A phenylalanine set in a loop, just after a proline, offered a distinctive nonpolar landmark on the target, a TIGR03086 family protein from Actinomycetota. A 66-residue minibinder lay against it with its second helix, while its fourth helix covered the target's strands.

Target sequence: MSTQTFEQAIASTRGVMAAITPEQLQASTPCESWDVSEVINHIIAGQGFFVAGMQGKPPAEAADYAAGDYLAAFDEATAASLAAFSAEGVLQQMVKMPFGEMPGFAVLGLATTDTFQHGWDLAKATGQDTNLAPELAAGLLAQSQQAISDSFRGPEGAPFGAQQEVDADASNADQLAGFLGRQQ

Starting binder: MKKLFNFKSLGEFSESVAIAIMALINLLNQFTEDEIEEMEEDTRELVKRMYKYYKENFPEEVKLKQ

In silico complex, binder last:
Amino acid sequence: MSTQTFEQAIASTRGVMAAITPEQLQASTPCESWDVSEVINHIIAGQGFFVAGMQGKPPAEAADYAAGDYLAAFDEATAASLAAFSAEGVLQQMVKMPFGEMPGFAVLGLATTDTFQHGWDLAKATGQDTNLAPELAAGLLAQSQQAISDSFRGPEGAPFGAQQEVDADASNADQLAGFLGRQQ
Amino acid sequence: MKKLFNFKSLGEFSESVAIAIMALINLLNQFTEDEIEEMEEDTRELVKRMYKYYKENFPEEVKLKQ
């Protein structure tokens, strides 16, 4: 297991964050009821949540990172989460998360998708190009689609509602966002 | 399904966790009992702990491959 995909998600979302202007911090986003500043705060606090889970600790109290130098806060938080995922043997250990136990590599996958997808939410909300990291997005989409396809092997299984419609020629990142319930 | 975080919102994080859990269950369902027993020791122990946990918590979804 490698952290390379997570590093790519970090880089993609950082690029989006760097292009946000102060006037955009209160704009609405595809995340129900969250504005841009709140999505920024979720991304950064989420890194601390993953670190705390990997280390068996409760998460630290969230802060209003968007009120300050949130790029620096993002860099610090993602350096910590990347280090936590890079520790020897951690990806093959069961980790106790608040929502259940899972191997460290599943926490890494969750962190990758969360970090990348919220970058898409920010790009959409701020009028940036949403064709984010096409190869990364294709991989995440394929993994998500495989998970749902396997879950529907039974005749009655439909644990998710209908995914959002996107054009067949939409970018990979737009298709992933639609699969994860974002309206285009 | 458990509520995951209170970041003011958050179907998005709940869906990511649900996908991760479903991906793990689907992974577990690809193995027969014999295949699990033949795995390298560290991998076998991890897969057995995953199976025990997910069978207990999602009993209708976790099935050994026949």

Every structure and binding effect described here was computed, not measured. Mutations always refer to the binder, and each step was compared with the baseline, the best design up to that point.

## Step 1: E15K

As a result of E15K, predicted affinity was gained. E15, on the second helix, had only grazed the target's L180, whereas lysine rested against it, plausibly helped by its longer aliphatic stem. The binder's M1, F5 and I19 also gained contacts, and K15 was kept.

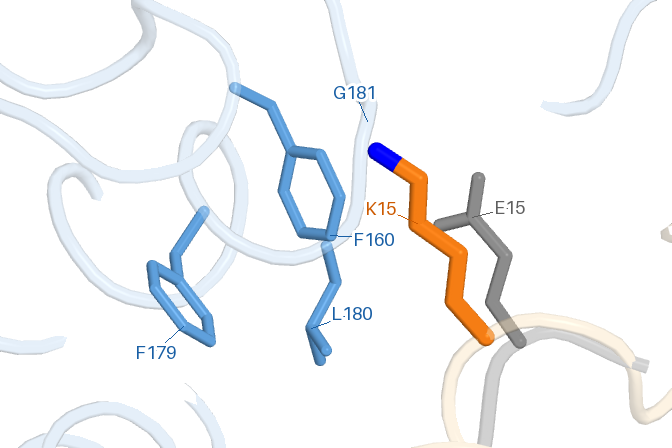
E15K beside target F160, F179, L180 and G181, with the old side chain gray, the new one orange and target residues blue. Each close-up shows one of several predicted models, with close polar atoms joined by dashes; the text follows the consensus of the predictions, so the two can differ.

## Step 2: S16L

What S16L did to modelled binding was improve it. Serine had scarcely reached the target's L110 and T113; leucine lay against T113, D114 and L180, probably filling vacant space. The binder's E12 also gained a salt bridge to target R182. L16 joined the baseline.

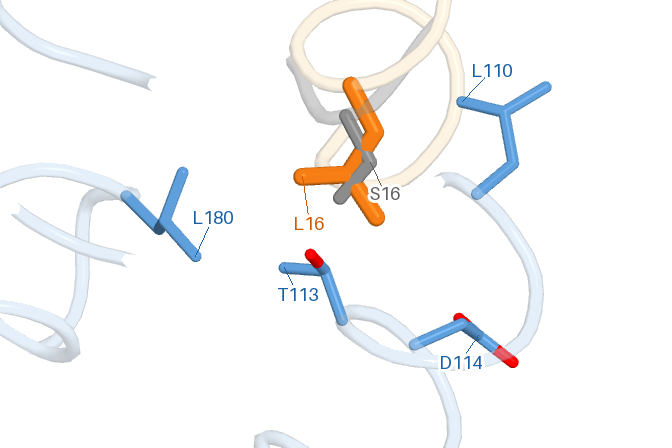
S16L among target L110, T113, D114 and L180.

## Step 3: L24I

The L24I variant was predicted to bind about equally well. Isoleucine retained target M102, P103 and A106 but lost F105, suggesting that this patch accepted either branching pattern. The baseline stood.

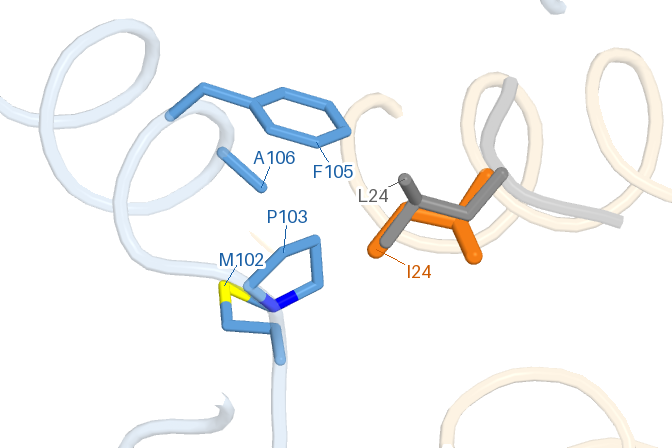
L24I near target M102, P103, F105 and A106.

## Step 4: A18L

As for A18L, computed binding matched the baseline. Leucine reached the target's loop phenylalanine, F160, where alanine had made no lasting contact. That alone brought no evident advantage, and it was not kept.

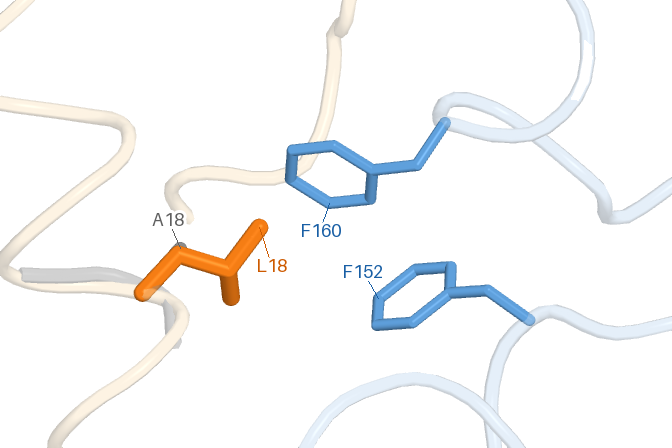
A18L with target F152 and F160.

## Step 5: E12R+I19H+N26K+Y54S

The predicted outcome for E12R+I19H+N26K+Y54S was a large loss. No reliable pose emerged, so only the former contacts offered clues. In the baseline, E12 paired with target R182, I19 lay on target S144 and I148, and N26 and Y54 hydrogen-bonded to the target's backbone. Any of these interactions could have suffered.

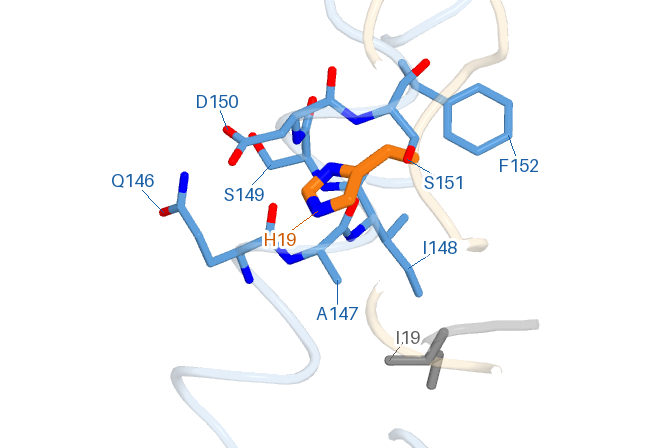
I19H, with the variant laid onto the earlier pose, beside target Q146 through F152.

## Step 6: A23L

Applied to this binder, A23L was predicted to be neutral. Alanine had brushed target A147, and leucine spread across Q143, Q146 and A147. However, the binder's N26 lost its hydrogen bond and I19 left target I148, perhaps cancelling the benefit. The baseline was unchanged.

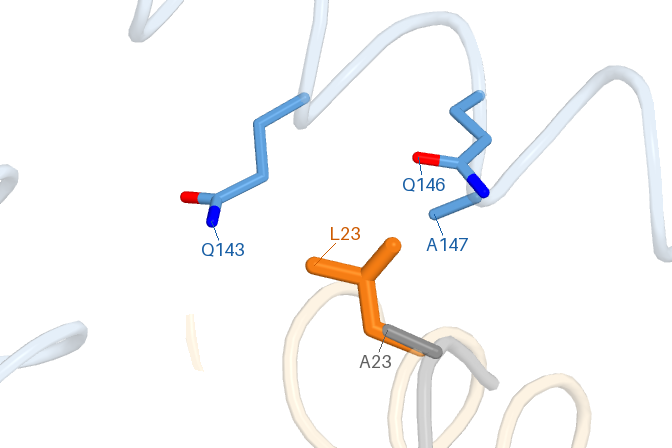
A23L against target Q143, Q146 and A147.

## Step 7: S14G+A18L+A23L+L24I

With S14G+A18L+A23L+L24I, predicted affinity rose. L18 now nestled among target I148, F152, P159 and F160, a nonpolar cluster well suited to leucine. L23 met target Q143 and A147, I24 met P103 and A106, and the binder's first helix gained loop contacts through L4 and F5.

Position 14 made no lasting contact before or after. Glycine may have let the helix settle differently, but it was never tested alone, and the other three mutations had each been neutral. The gain belonged to the combination, and all four were carried forward.

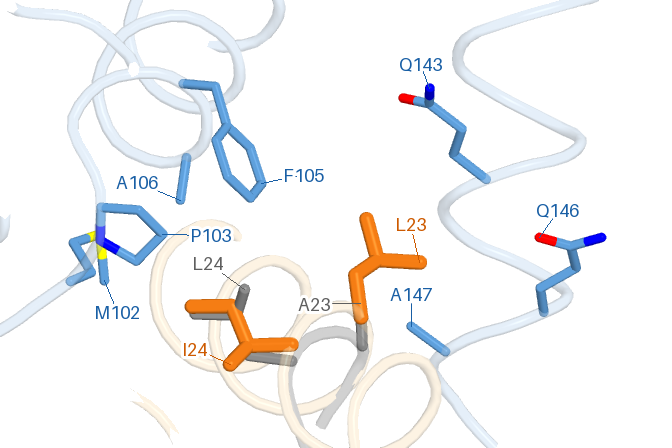
L24I and A23L with target M102, P103, F105, A106, Q143, Q146 and A147.

## Step 8: I19L+F31N+L46E+Y53F

What I19L+F31N+L46E+Y53F did to predicted binding was reduce it sharply, leaving no trustworthy pose. L46E put a charge where leucine had covered target Q92 and M94, I19L reshaped a side chain lying on target I148 and F160, and Y53F removed a hydroxyl near target E101. F31 had no steady target partner. Their effects could not be separated.

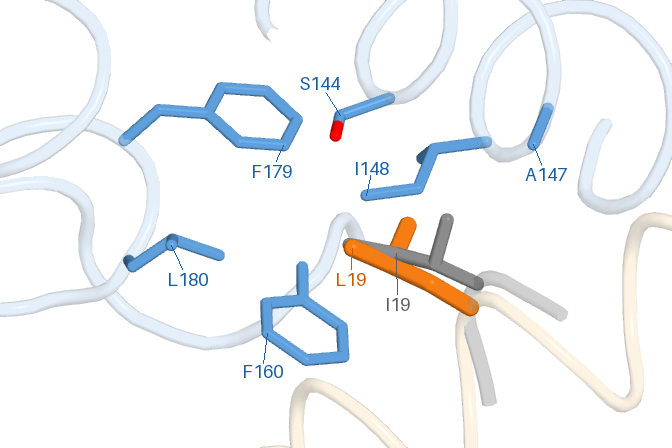
I19L among target S144, A147, I148, F160, F179 and L180.

## Step 9: E12K+K15D+M22V+Y53H

The E12K+K15D+M22V+Y53H variant was expected to bind far worse. K12 lost the salt bridge to target R182, and D15 exchanged a hydrogen bond to the backbone of target L180 for one to G161. H53 still touched target E101 but no longer bonded to its backbone. V22 kept methionine's partners, so disrupted polar pairing seemed the likelier cause.

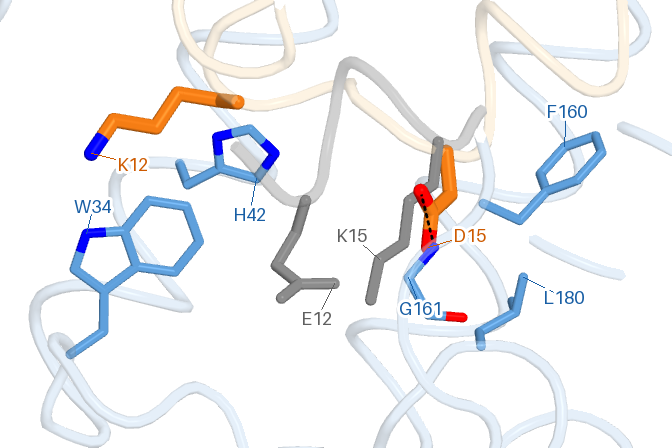
E12K and K15D, with the old binder laid onto the new pose, near target W34, H42, F160, G161 and L180.

## Step 10: F5H

Regarding F5H, modelled binding resembled the baseline's. This first-helix phenylalanine had spanned target F152, G157, A158 and P159, while histidine kept only P159. The broader contact was apparently dispensable, though F5 stayed.

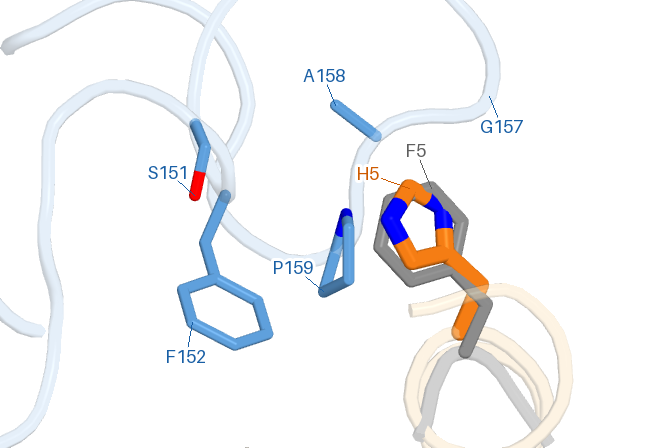
F5H beside target S151, F152, G157, A158 and P159.

## Step 11: A20S

The computed outcome for A20S was a wash. Alanine had touched target L110, whereas serine touched M102, and the binder's F5 lost loop contacts. Serine's small size may have made its hydroxyl tolerable. A20 remained.

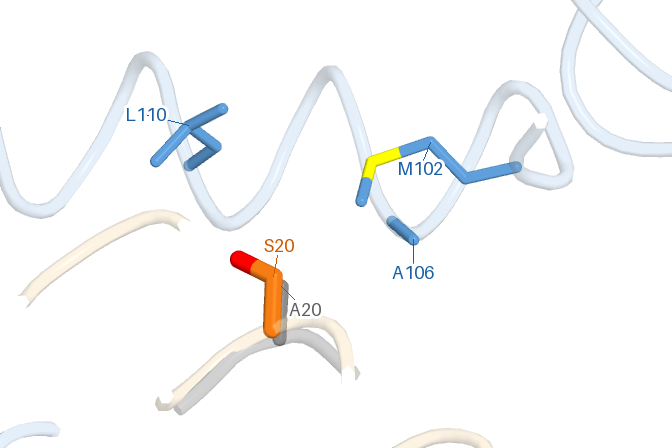
A20S near target M102, A106 and L110.

## Step 12: F5L+E12R+L18E+L46Y

Applied together, F5L+E12R+L18E+L46Y were predicted to be severely detrimental. R12 faced target R182 with a like charge, and E18 lost target I148 and F152, as might befit a carboxylate in a nonpolar cluster. L5 disengaged, while Y46 traded target M94 for Q93. Repulsion and poorer packing probably both contributed.

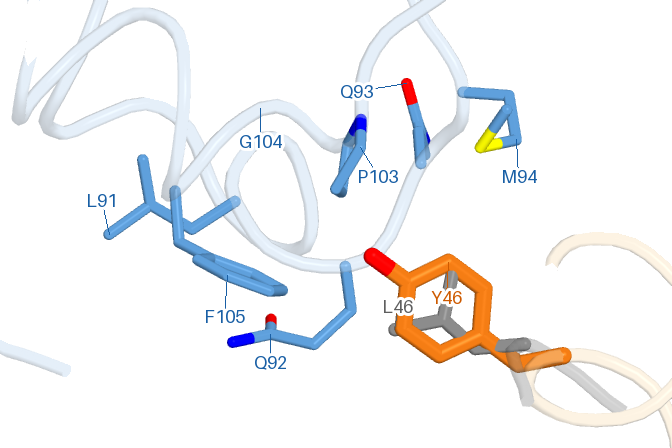
L46Y with target L91 through M94 and P103 through F105.

## Step 13: A20W+I21F+M22W+I24Y

As a result of A20W+I21F+M22W+I24Y, much predicted affinity was lost, and no dependable pose remained. A20 had sat against target L110, I21 near M102, M22 against A147 and F152, and I24 against P103 and A106. Four bulky aromatics plausibly overcrowded this closely fitted stretch of helix.

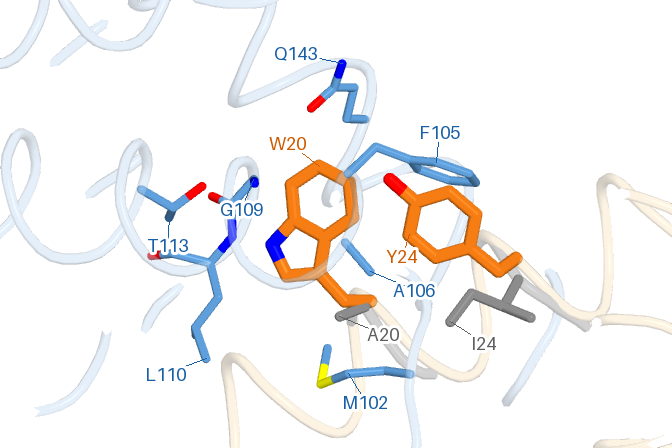
A20W and I24Y amid target M102, F105, A106, G109, L110, T113 and Q143.

## Step 14: F7H

F7H did essentially nothing to computed binding. Phenylalanine had rested on target F99; histidine instead skimmed G157, A158 and P159. The binder's M1 moved onto target F99, and L10 formed a backbone hydrogen bond with target P159, suggesting a compensating rearrangement. The mutation was not adopted.

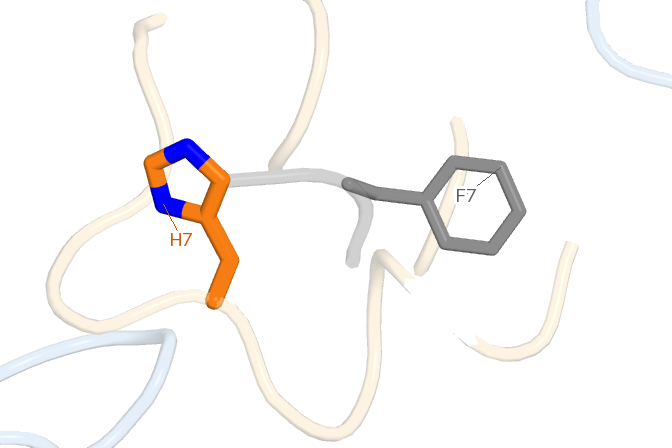
F7H, with the old binder laid onto the new pose and no target residue near enough to draw.

## Step 15: M1T

The M1T variant was modelled as binding about equally well. Threonine gave up methionine's contacts with target S151 and F152, which implied that they contributed little. M1 was retained.

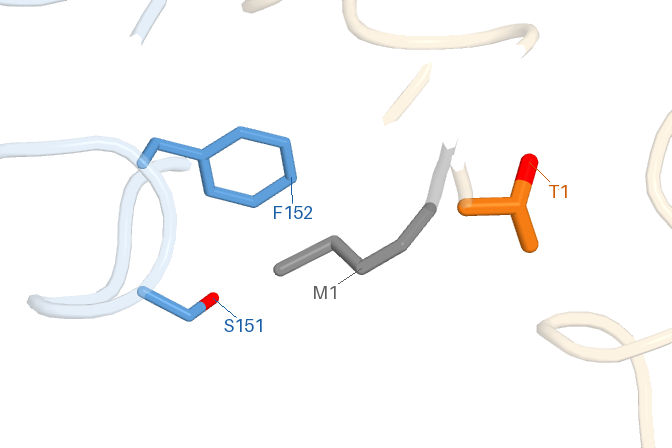
M1T beside target S151 and F152.

## Step 16: G11V+L16R+L23I+R49K

With G11V+L16R+L23I+R49K, predicted binding was far looser. R16 formed a salt bridge with target D114, but lost T113 and L180 and approached the positive R182. I23 lost target Q143, V11 found no steady partner, and K49 leaned on target M94. The pose shifted, and the binder's N-terminal region released target F152. Arginine at 16 was a plausible cause, though not an isolated one.

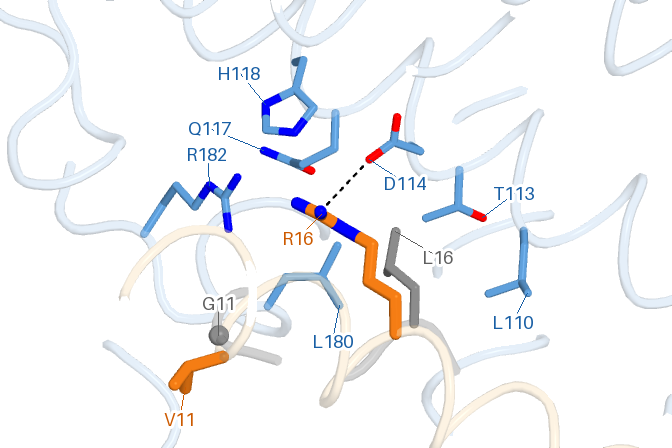
L16R and G11V with target L110, T113, D114, Q117, H118, L180 and R182.

## Step 17: L18P

Against the baseline, the predicted outcome for L18P was a loss. Proline kept target F160 but relinquished I148, F152 and P159. Lacking an amide hydrogen, it may also have distorted the binder's second helix. L18 stayed.

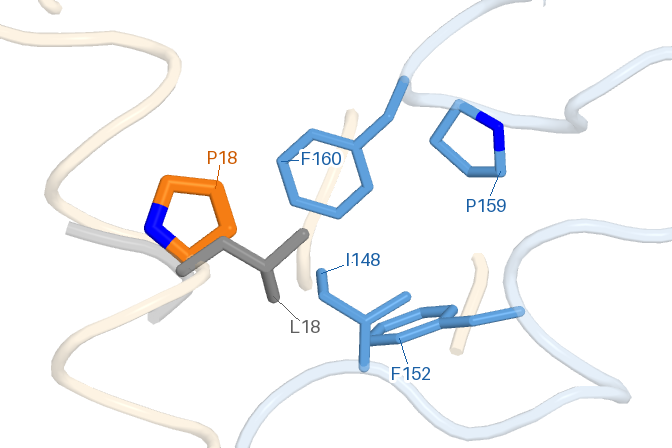
L18P facing target I148, F152, P159 and F160.

## Step 18: K15R

Applied to this binder, K15R was predicted to be neutral. Arginine preserved lysine's contact with target F160 and its hydrogen bond to the L180 backbone, adding another to that of P159. Either long, positive side chain seemed adequate, and K15 remained.

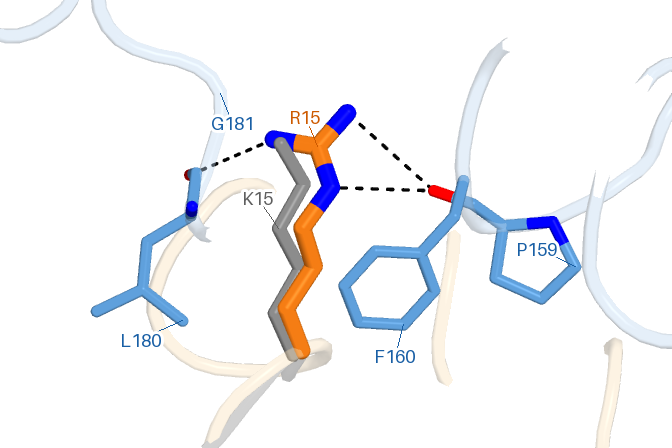
K15R near target P159, F160, L180 and G181.

## What the target favored

The best design came from step 7 and carried S14G+E15K+S16L+A18L+A23L+L24I. It was predicted to bind far better than the starting binder, through a confidently modelled interface.

Final binder: MKKLFNFKSLGEFGKLVLIAIMLIINLLNQFTEDEIEEMEEDTRELVKRMYKYYKENFPEEVKLKQ

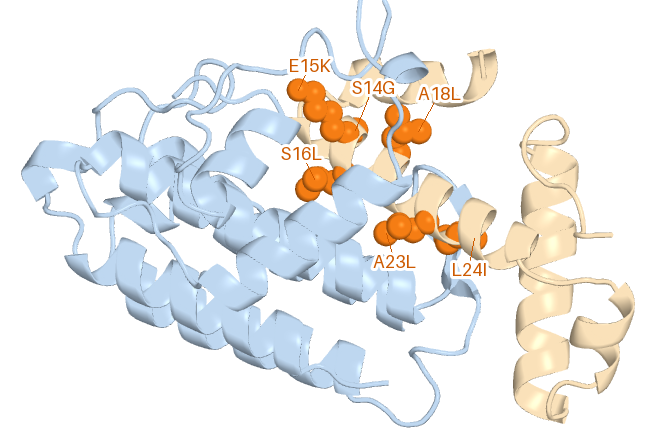
The final complex, with the target pale blue, the binder pale orange and side chains that differ from the start as orange spheres.

The predictions favored a largely nonpolar second helix with a few well-placed charges. The clearest evidence supported a long, positive side chain at binder position 15, beside target F160 and L180, and leucine at 16, against target T113, D114 and L180. L18 occupied the cluster around target F160, although a gain appeared only in company with G14, L23 and I24. The binder's E12 paired with target R182, while F13, V17, I19 and M22 supplied further packing.

On the fourth helix, L46 and M50 covered the target's strands, and Y53 and Y54 hydrogen-bonded to the backbone of target E101, though none was tested singly. Binder positions 1, 5 and 7 each tolerated a more polar residue.

The predictions disfavored proline at 18. Less certainly, because these mutations came in groups, they also argued against reversed charges at 12 and 15, charged residues at 16, 18 or 46, replacing the two tyrosines, and crowding positions 20 to 24 with aromatics.